# Tuning a minibinder against an Enterococcus AraC effector-binding domain-containing protein

Target: MDFHIQKKPKFNLVGYQKTLDIIDHFEDYQGISAFWADLTEAKINQLLSETKEKAGGFYGVSDSNRQVAETFNYMISVSAQGEKEIAEELTSIQVVKTSWAVFTCQGAIANAVSTFDANKPNHLMQLKNQLTAPWIAESLEENQQLPRIEYYPIGDMMSDEYRCELWIPLKK

Starting binder: MRFDFRETFDDPELYRRLSPDEQAKFDLRHLALFFRAAERLSESGETSRESFEALLEEAAEER

Co-folded model of the target and the binder:
């Protein structure tokens, strides 16, 4: 499974957050799908009004919930300026500067969010299941103090050339 | 500012002509539809691409 290391500066995300269950040590992927499916036109417009970077794309953020066992916080979000007053229904997070293992899922977005062919290696949901937390590969280890991030760039999501990403934060 | 989602969904050339703001709106709505179709496919127990594409078409006709 191919990945590359990328050092990213500190960045800010703003979005809608929902606490979802961890089921048998895995994220509730049906809950994630339902949460995306619940986006209304009004919520879409509100999210887009928060971003300063129109070409920045969208982020699915999976972060540990330290207050309630067997749950995690999932956020549907956009890149933001940070440290600004936001609407009460939105959540803002700041992700510290760190290195990331970046896994790419190439192909139409349907390949990333559903399973049509069990032998395809680059489906994001399938990839998340294969990368059991904490992810460890030789000298690399996931930093579980930071969230995992799904990145959906702007682009033709029906194209075979479309690429979305899974970012796994690394310890030093 | 305004575009027809269904026409754009059916025609990549129309998508390429959208402004950055319009593309972002299209993409977020489109992504939500993909997750809706994936959810419905999971509930049905089917795994075929044809079933997913039918569910995506169905979702795209709904508001």
């Amino acid at each position: 499974m191919d990945f590359h290391i990328q050092k990213k500066p500190k960045f800010n995300l703003v979005g809608y957050q929902k606490t979802l269950d961890i089921i048998d040590h895995f994220e509730d992927y049906q809950g994630i799908s339902a949460f995306w499916a619940d986006l209304t036109e009004a919520k879409i417009n509100q999210l887009l009004s928060e971003t300063k970077e129109k070409a920045g794309g969208f982020y699915g953020v999976s972060d540990s919930n330290r207050q309630v066992a067997e749950t995690f916080n999932y956020m549907i979000s956009v890149s933001a300026q940070g440290e600004k007053e936001i609407a009460e229904e939105l959540t803002s997070i700041q992700v510290v500067k760190t290195s990331w293992a970046v896994f790419t899922c190439q192909g139409a977005i349907a390949n990333a969010v559903s399973t049509f062919d069990a032998n395809k290696p680059n489906h994001l949901m399938q990839l998340k299941n294969q990368l059991t937390a904490p992810w460890i590969a030789e000298s690399l280890e996931e930093n579980q103090q930071l969230p995992r991030i799904e990145y959906y760039p702007i682009g033709d999501m029906m194209s075979d050339e479309y690429r979305c990403e899974l970012w796994i934060p690394l310890k030093k | 500012m305004r575009f027809d989602f269904r026409e754009t969904f059916d025609d990549p050339e129309l998508y390429r002509r959208l402004s950055p703001d319009e593309q972002a709106k299209f993409d977020l709505r489109h992504l939500a539809l993909f997750f809706r179709a994936a959810e419905r496919l999971s509930e049905s127990g089917e795994t075929s691409r044809e079933s997913f594409e039918a569910l995506l078409e169905e979702a795209a006709e709904e508001r």

Structures and outcomes alike were computed, not measured, with each effect inferred by comparing predicted interfaces.

## 1. K25E

K25E was a predicted loss for binding. On the binder's third helix, lysine had formed a salt bridge with target E41 and a hydrogen bond with N45. Glutamate kept only the packing against target L48 and probably repelled E41, although binder R29 took over the bridge. The starting design remained the incumbent.

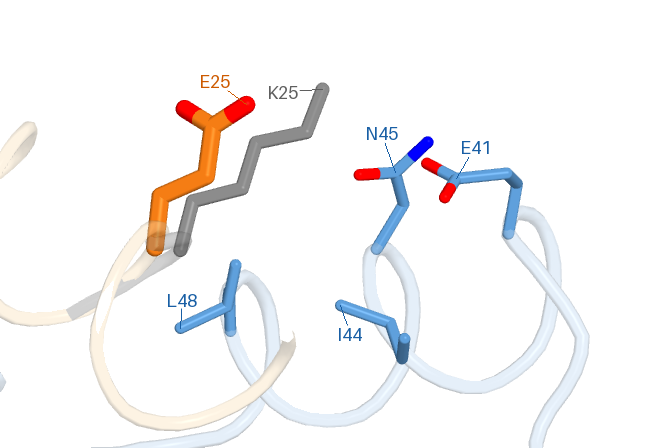
K25E near target E41, N45 and L48, with the old side chain gray, the new one orange and target residues blue. These views use one predicted model apiece and draw its polar contacts as dashes; the description keeps to bonds found in a majority of the models.

## 2. E39V

When E39V was made, predicted binding went up. Farther along the third helix, glutamate had rested against target A34, whereas valine touched both S33 and A34. A compact, uncharged side chain likely suited these small residues. Binder R29 also gained a salt bridge with target E41. This mutant became the incumbent.

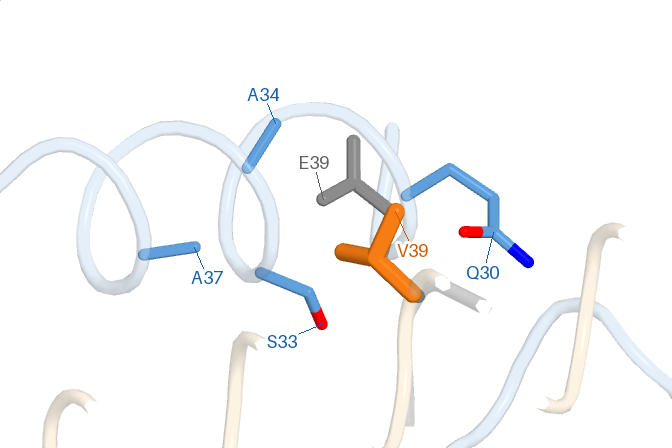
E39V beside target S33 and A34.

## 3. F34Q

Carrying F34Q, the binder was predicted to bind worse than the incumbent. The third-helix phenylalanine had packed against target I109, A110 and N122. Glutamine instead hydrogen-bonded to the backbone of target G155 and M157, and the binder adopted a different pose. The new bonds apparently could not replace the hydrophobic packing.

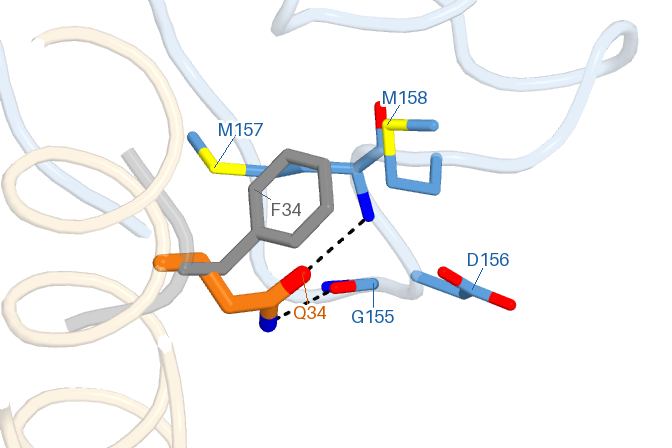
F34Q near target G155 and M157, with the old binder laid onto the new pose.

## 4. A38L

Following A38L, modelled binding was about as strong as before. Alanine had touched target P121, while leucine only grazed S33. The extra bulk on the third helix seemed to find little to grip, and the incumbent stayed.

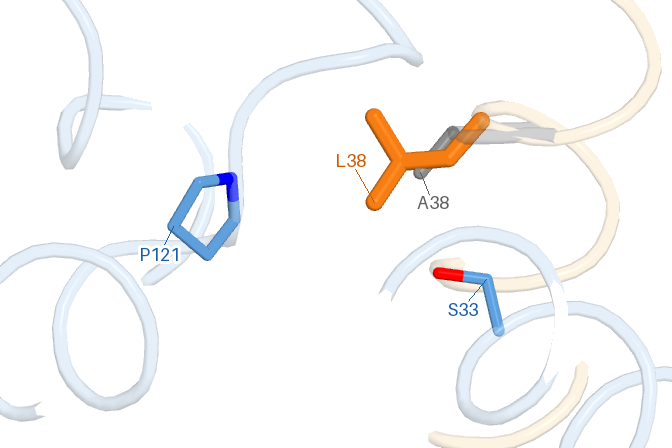
A38L with target S33 and P121.

## 5. L31A

With L31A, the modelled complex seemed far more loosely bound. Midway along the third helix, leucine had nestled among target W36, Y152 and M157. Alanine reached only W36, probably leaving this hydrophobic pocket underfilled.

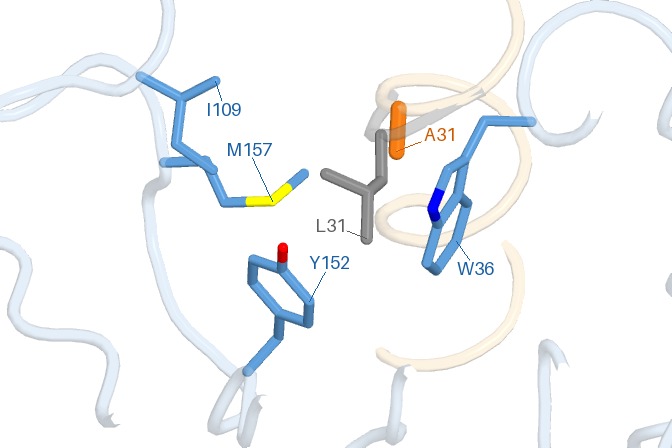
L31A among target W36, Y152 and M157.

## 6. A24D/L31Q/F35Y/F52Y

A24D/L31Q/F35Y/F52Y was a large predicted loss. In the incumbent, A24 had touched target K54; L31 and F35 had flanked target W36; and fourth-helix F52 had met target A110 and V113. The mutant could not be placed reliably, so its contacts were unknown. Every mutation added polarity to a nonpolar contact, a plausible cost, but none could be blamed individually.

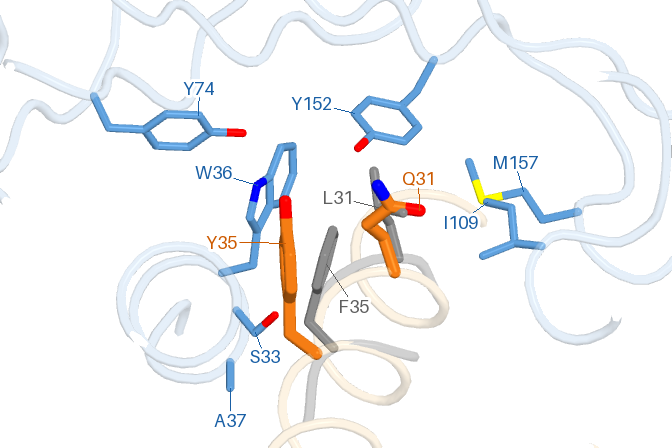
L31Q and F35Y near target S33, W36 and Y152, with the mutant laid onto the earlier design's pose.

## 7. D27F

Making D27F sent predicted binding sharply down. The third-helix aspartate had packed against target F58 and I154 and hydrogen-bonded to the G155 backbone. Phenylalanine touched more of the target, including Y152, M157 and Y162, but could not form that bond. Binder Y15 lost its own bond to G155 too, suggesting that these polar links outweighed extra packing.

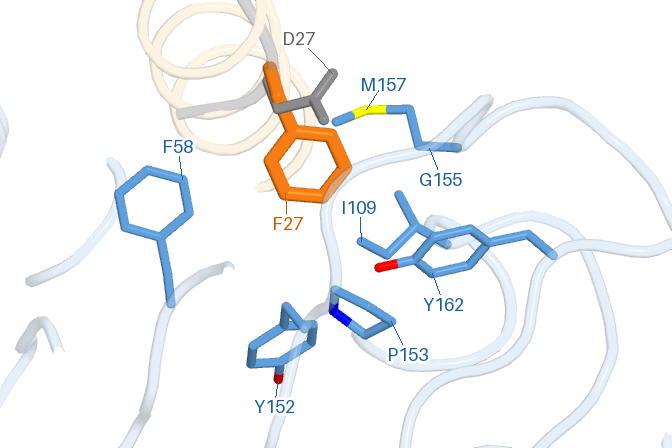
D27F among target F58, Y152, G155 and M157.

## 8. D27Q/H30L/F34D/S42H

Carrying D27Q/H30L/F34D/S42H, the binder was expected to bind worse than the incumbent. Along the third helix, Q27 retained a backbone hydrogen bond to target G155 and added one to P153, while L30 still touched target M158. However, D34 lost target I109 and N122, and H42 gave up serine's hydrogen bond to target Q30. Either loss could have mattered.

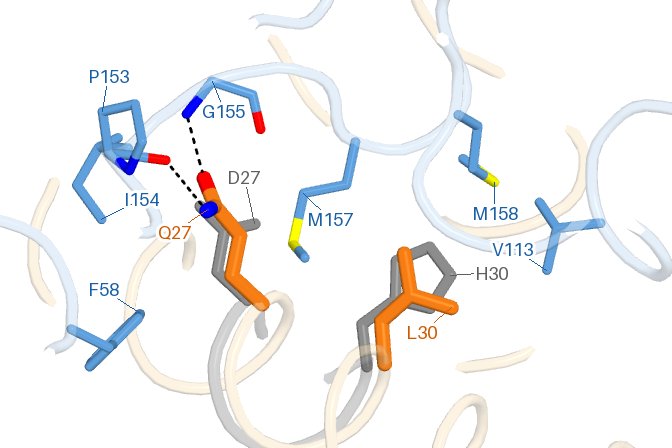
D27Q and H30L near target P153, G155 and M158.

## 9. A32F

Following A32F, the binder was predicted to hold the target far more weakly. Alanine had sat against target L39, and phenylalanine also reached A37. Yet binder K25 lost its salt bridge with target E41, and binder D27 left target F58. The ring may have been too bulky, wedging the third helix away.

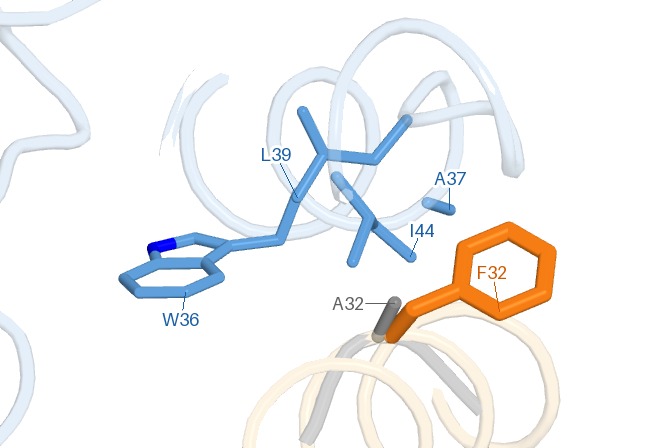
A32F beside target A37 and L39.

## 10. D21E/V39W/S48R/F52M

With D21E/V39W/S48R/F52M, the predicted complex seemed looser. E21 lost aspartate's salt bridge with target K54, and M52 only brushed target A110, where phenylalanine had packed on A110 and V113. W39 extended to target Q30, while R48, in a binder loop, found no lasting partner. The weakened contacts at 21 and 52 were plausible causes, though neither was isolated.

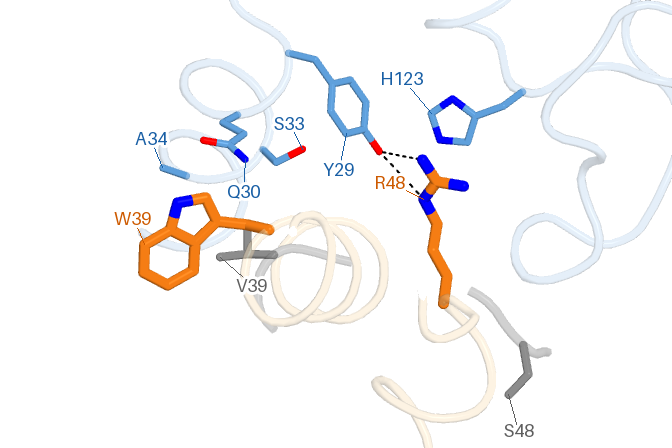
V39W and S48R, shown with target Q30, S33 and A34.

## 11. S48M

S48M was a computed loss for binding. In the loop before the fourth helix, serine had skimmed target V113, whereas methionine packed against P121. Binder F52 lost target V113, but other contacts formed, leaving no clear explanation.

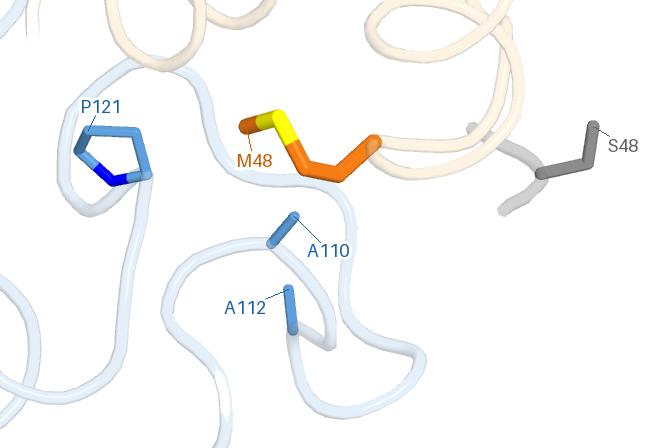
S48M near target P121, with the old binder laid onto the new pose.

## 12. Y15A

When Y15A was introduced, predicted binding fell steeply. From the second helix, tyrosine had packed against target G155 and hydrogen-bonded to its backbone. Alanine, short and without a hydroxyl, made no stable contact, which likely removed an anchor on this target loop.

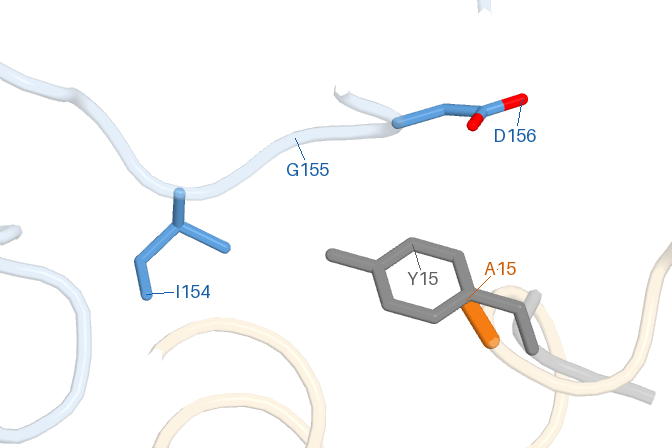
Y15A beside target I154, G155 and D156.

## 13. D27E

Carrying D27E, the binder was predicted to bind far worse than the incumbent. Glutamate preserved the charge and the packing on target F58 and I154, yet both it and binder Y15 lacked the bond to target G155. Charge alone seemed insufficient. Glutamine, of similar length, had kept a bond there in mutant 8, so hydrogen-bonding geometry probably mattered more than size itself.

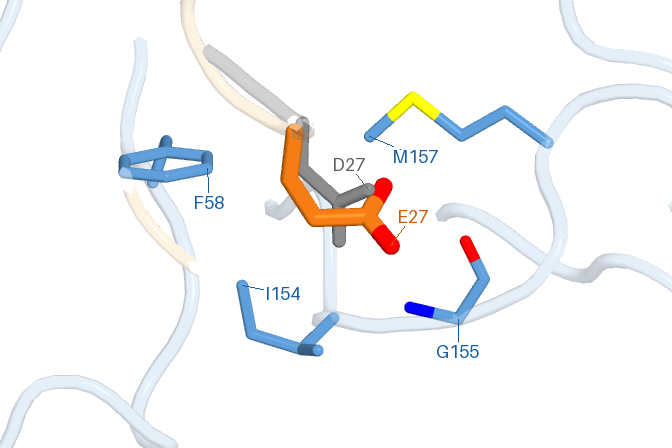
D27E near target F58, I154 and G155.

## 14. Q23W

Following Q23W, modelled binding was much weaker. Early in the third helix, glutamine had only grazed target I154, while tryptophan packed on I154 and G155. The large ring may have crowded this loop, but the contacts did not explain so large a drop.

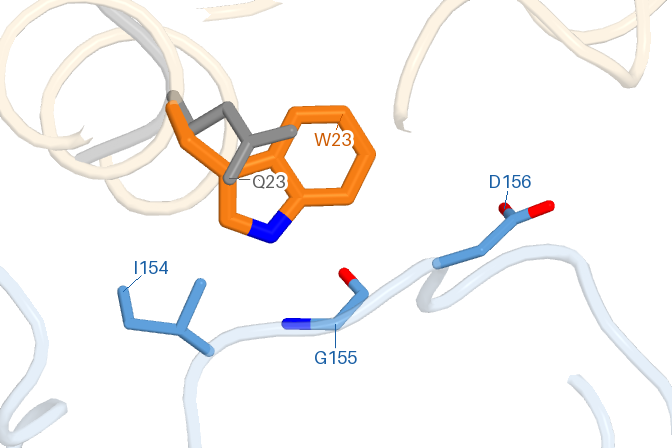
Q23W against target I154 and G155.

## 15. D27Y

With D27Y, the modelled complex seemed much less tightly bound. Tyrosine lay against target I154, G155 and M157 but lost F58, and the pose shifted. As with phenylalanine and glutamate, neither position 27 nor binder Y15 bonded to target G155, again pointing to that pair of bonds.

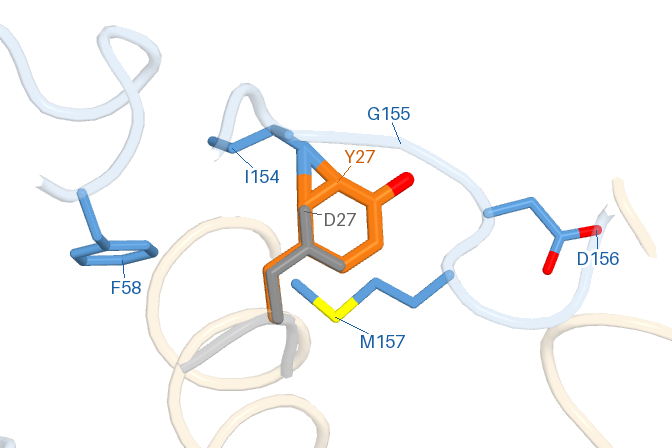
D27Y near target I154, G155 and M157.

## 16. F34I

F34I was a predicted gain for binding. Isoleucine kept target I109 and traded A110 and N122 for M157 and M158, while binder F35 gained target V113. Unlike the glutamine and aspartate tried earlier, it kept this position hydrophobic, and its smaller shape may have fitted better than the ring. This mutant became the incumbent, carrying E39V/F34I.

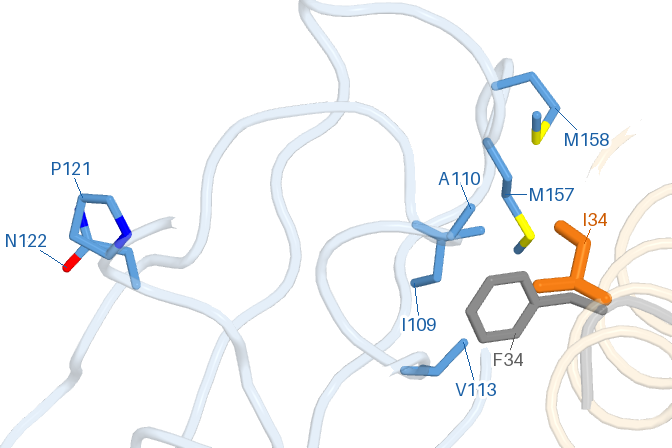
F34I among target I109, A110, M157 and M158.

## 17. Q23K/R29T/H30Y/A60V

Making Q23K/R29T/H30Y/A60V raised predicted binding. Y30 packed against target I109, M157 and M158, where histidine had only brushed the methionines, and K23 settled against target I154. T29 surrendered arginine's salt bridge with target E41, while fourth-helix V60 made no steady contact. Fuller hydrophobic packing was a plausible reason, but no mutation could be credited alone. All four joined the incumbent.

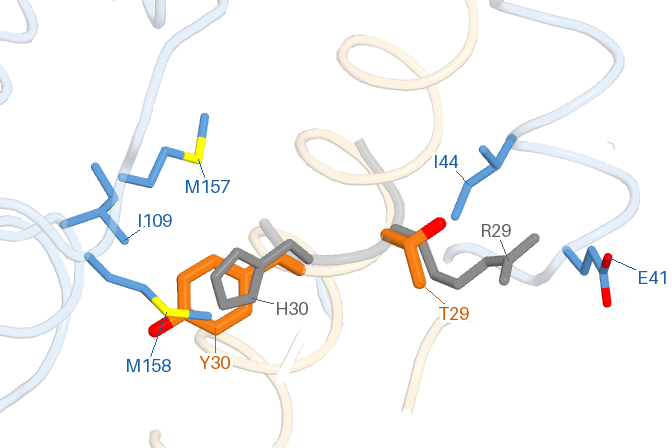
H30Y and R29T with target E41, I44, I109, M157 and M158.

## 18. L28Y

Carrying L28Y, the binder was expected to bind worse than the incumbent. The third-helix leucine had fitted among target L39, I44, L48 and F58. Tyrosine hydrogen-bonded to the F58 backbone and reached G57 and I154, but lost L39 and L48. The nonpolar pocket apparently suited leucine better.

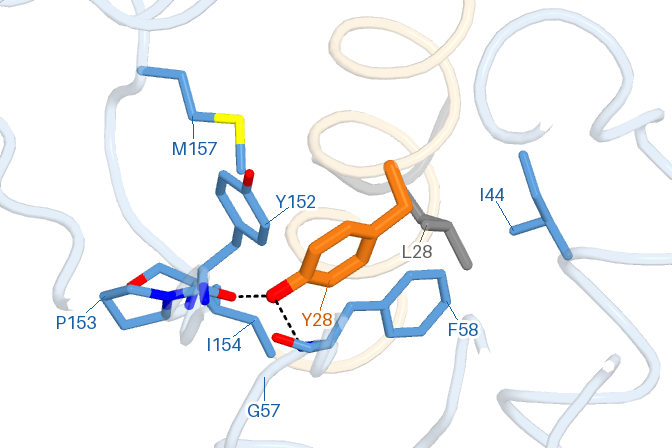
L28Y among target I44, G57, F58 and I154.

## The final design and the target's preferences

The best design was mutant 17, carrying Q23K/R29T/H30Y/F34I/E39V/A60V. It had a confidently modelled interface and was predicted to bind far better than the starting binder.

Final binder: MRFDFRETFDDPELYRRLSPDEKAKFDLTYLALIFRAAVRLSESGETSRESFEALLEEAVEER

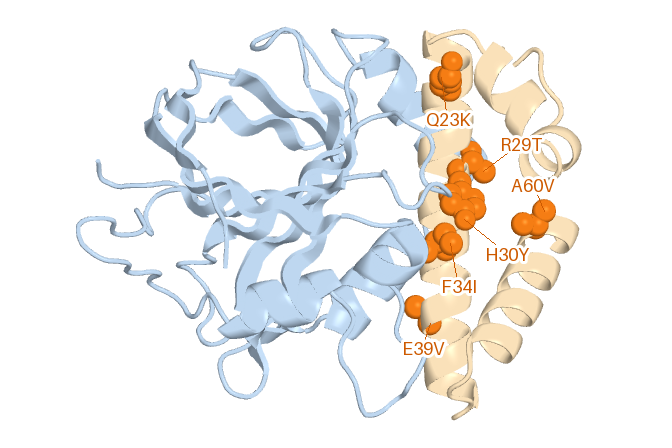
The final complex, with the target pale blue, the binder pale orange and side chains that differ from the start as orange spheres.

The predictions favored a hydrophobic face on the binder's third helix: leucine at 28 against target L39, I44, L48 and F58, leucine at 31 against W36, Y152 and M157, and a small alanine at 32. Isoleucine was preferred at 34 and valine at 39. Binder Y30, F35 and F52 extended the packing, though none was tested alone.

They also favored specific polar anchors: binder Y15 and D27 bonded to the target's G155 backbone, and binder K25 paired with target E41 and N45.

The predictions argued against reversing the charge at 25, trimming 15 or 31 to alanine, making 34 polar, lengthening 48, or replacing D27, even with glutamate. Large rings at 23, 27, 28 and 32 all fared worse, so added contact was no substitute for a close fit with the anchors intact.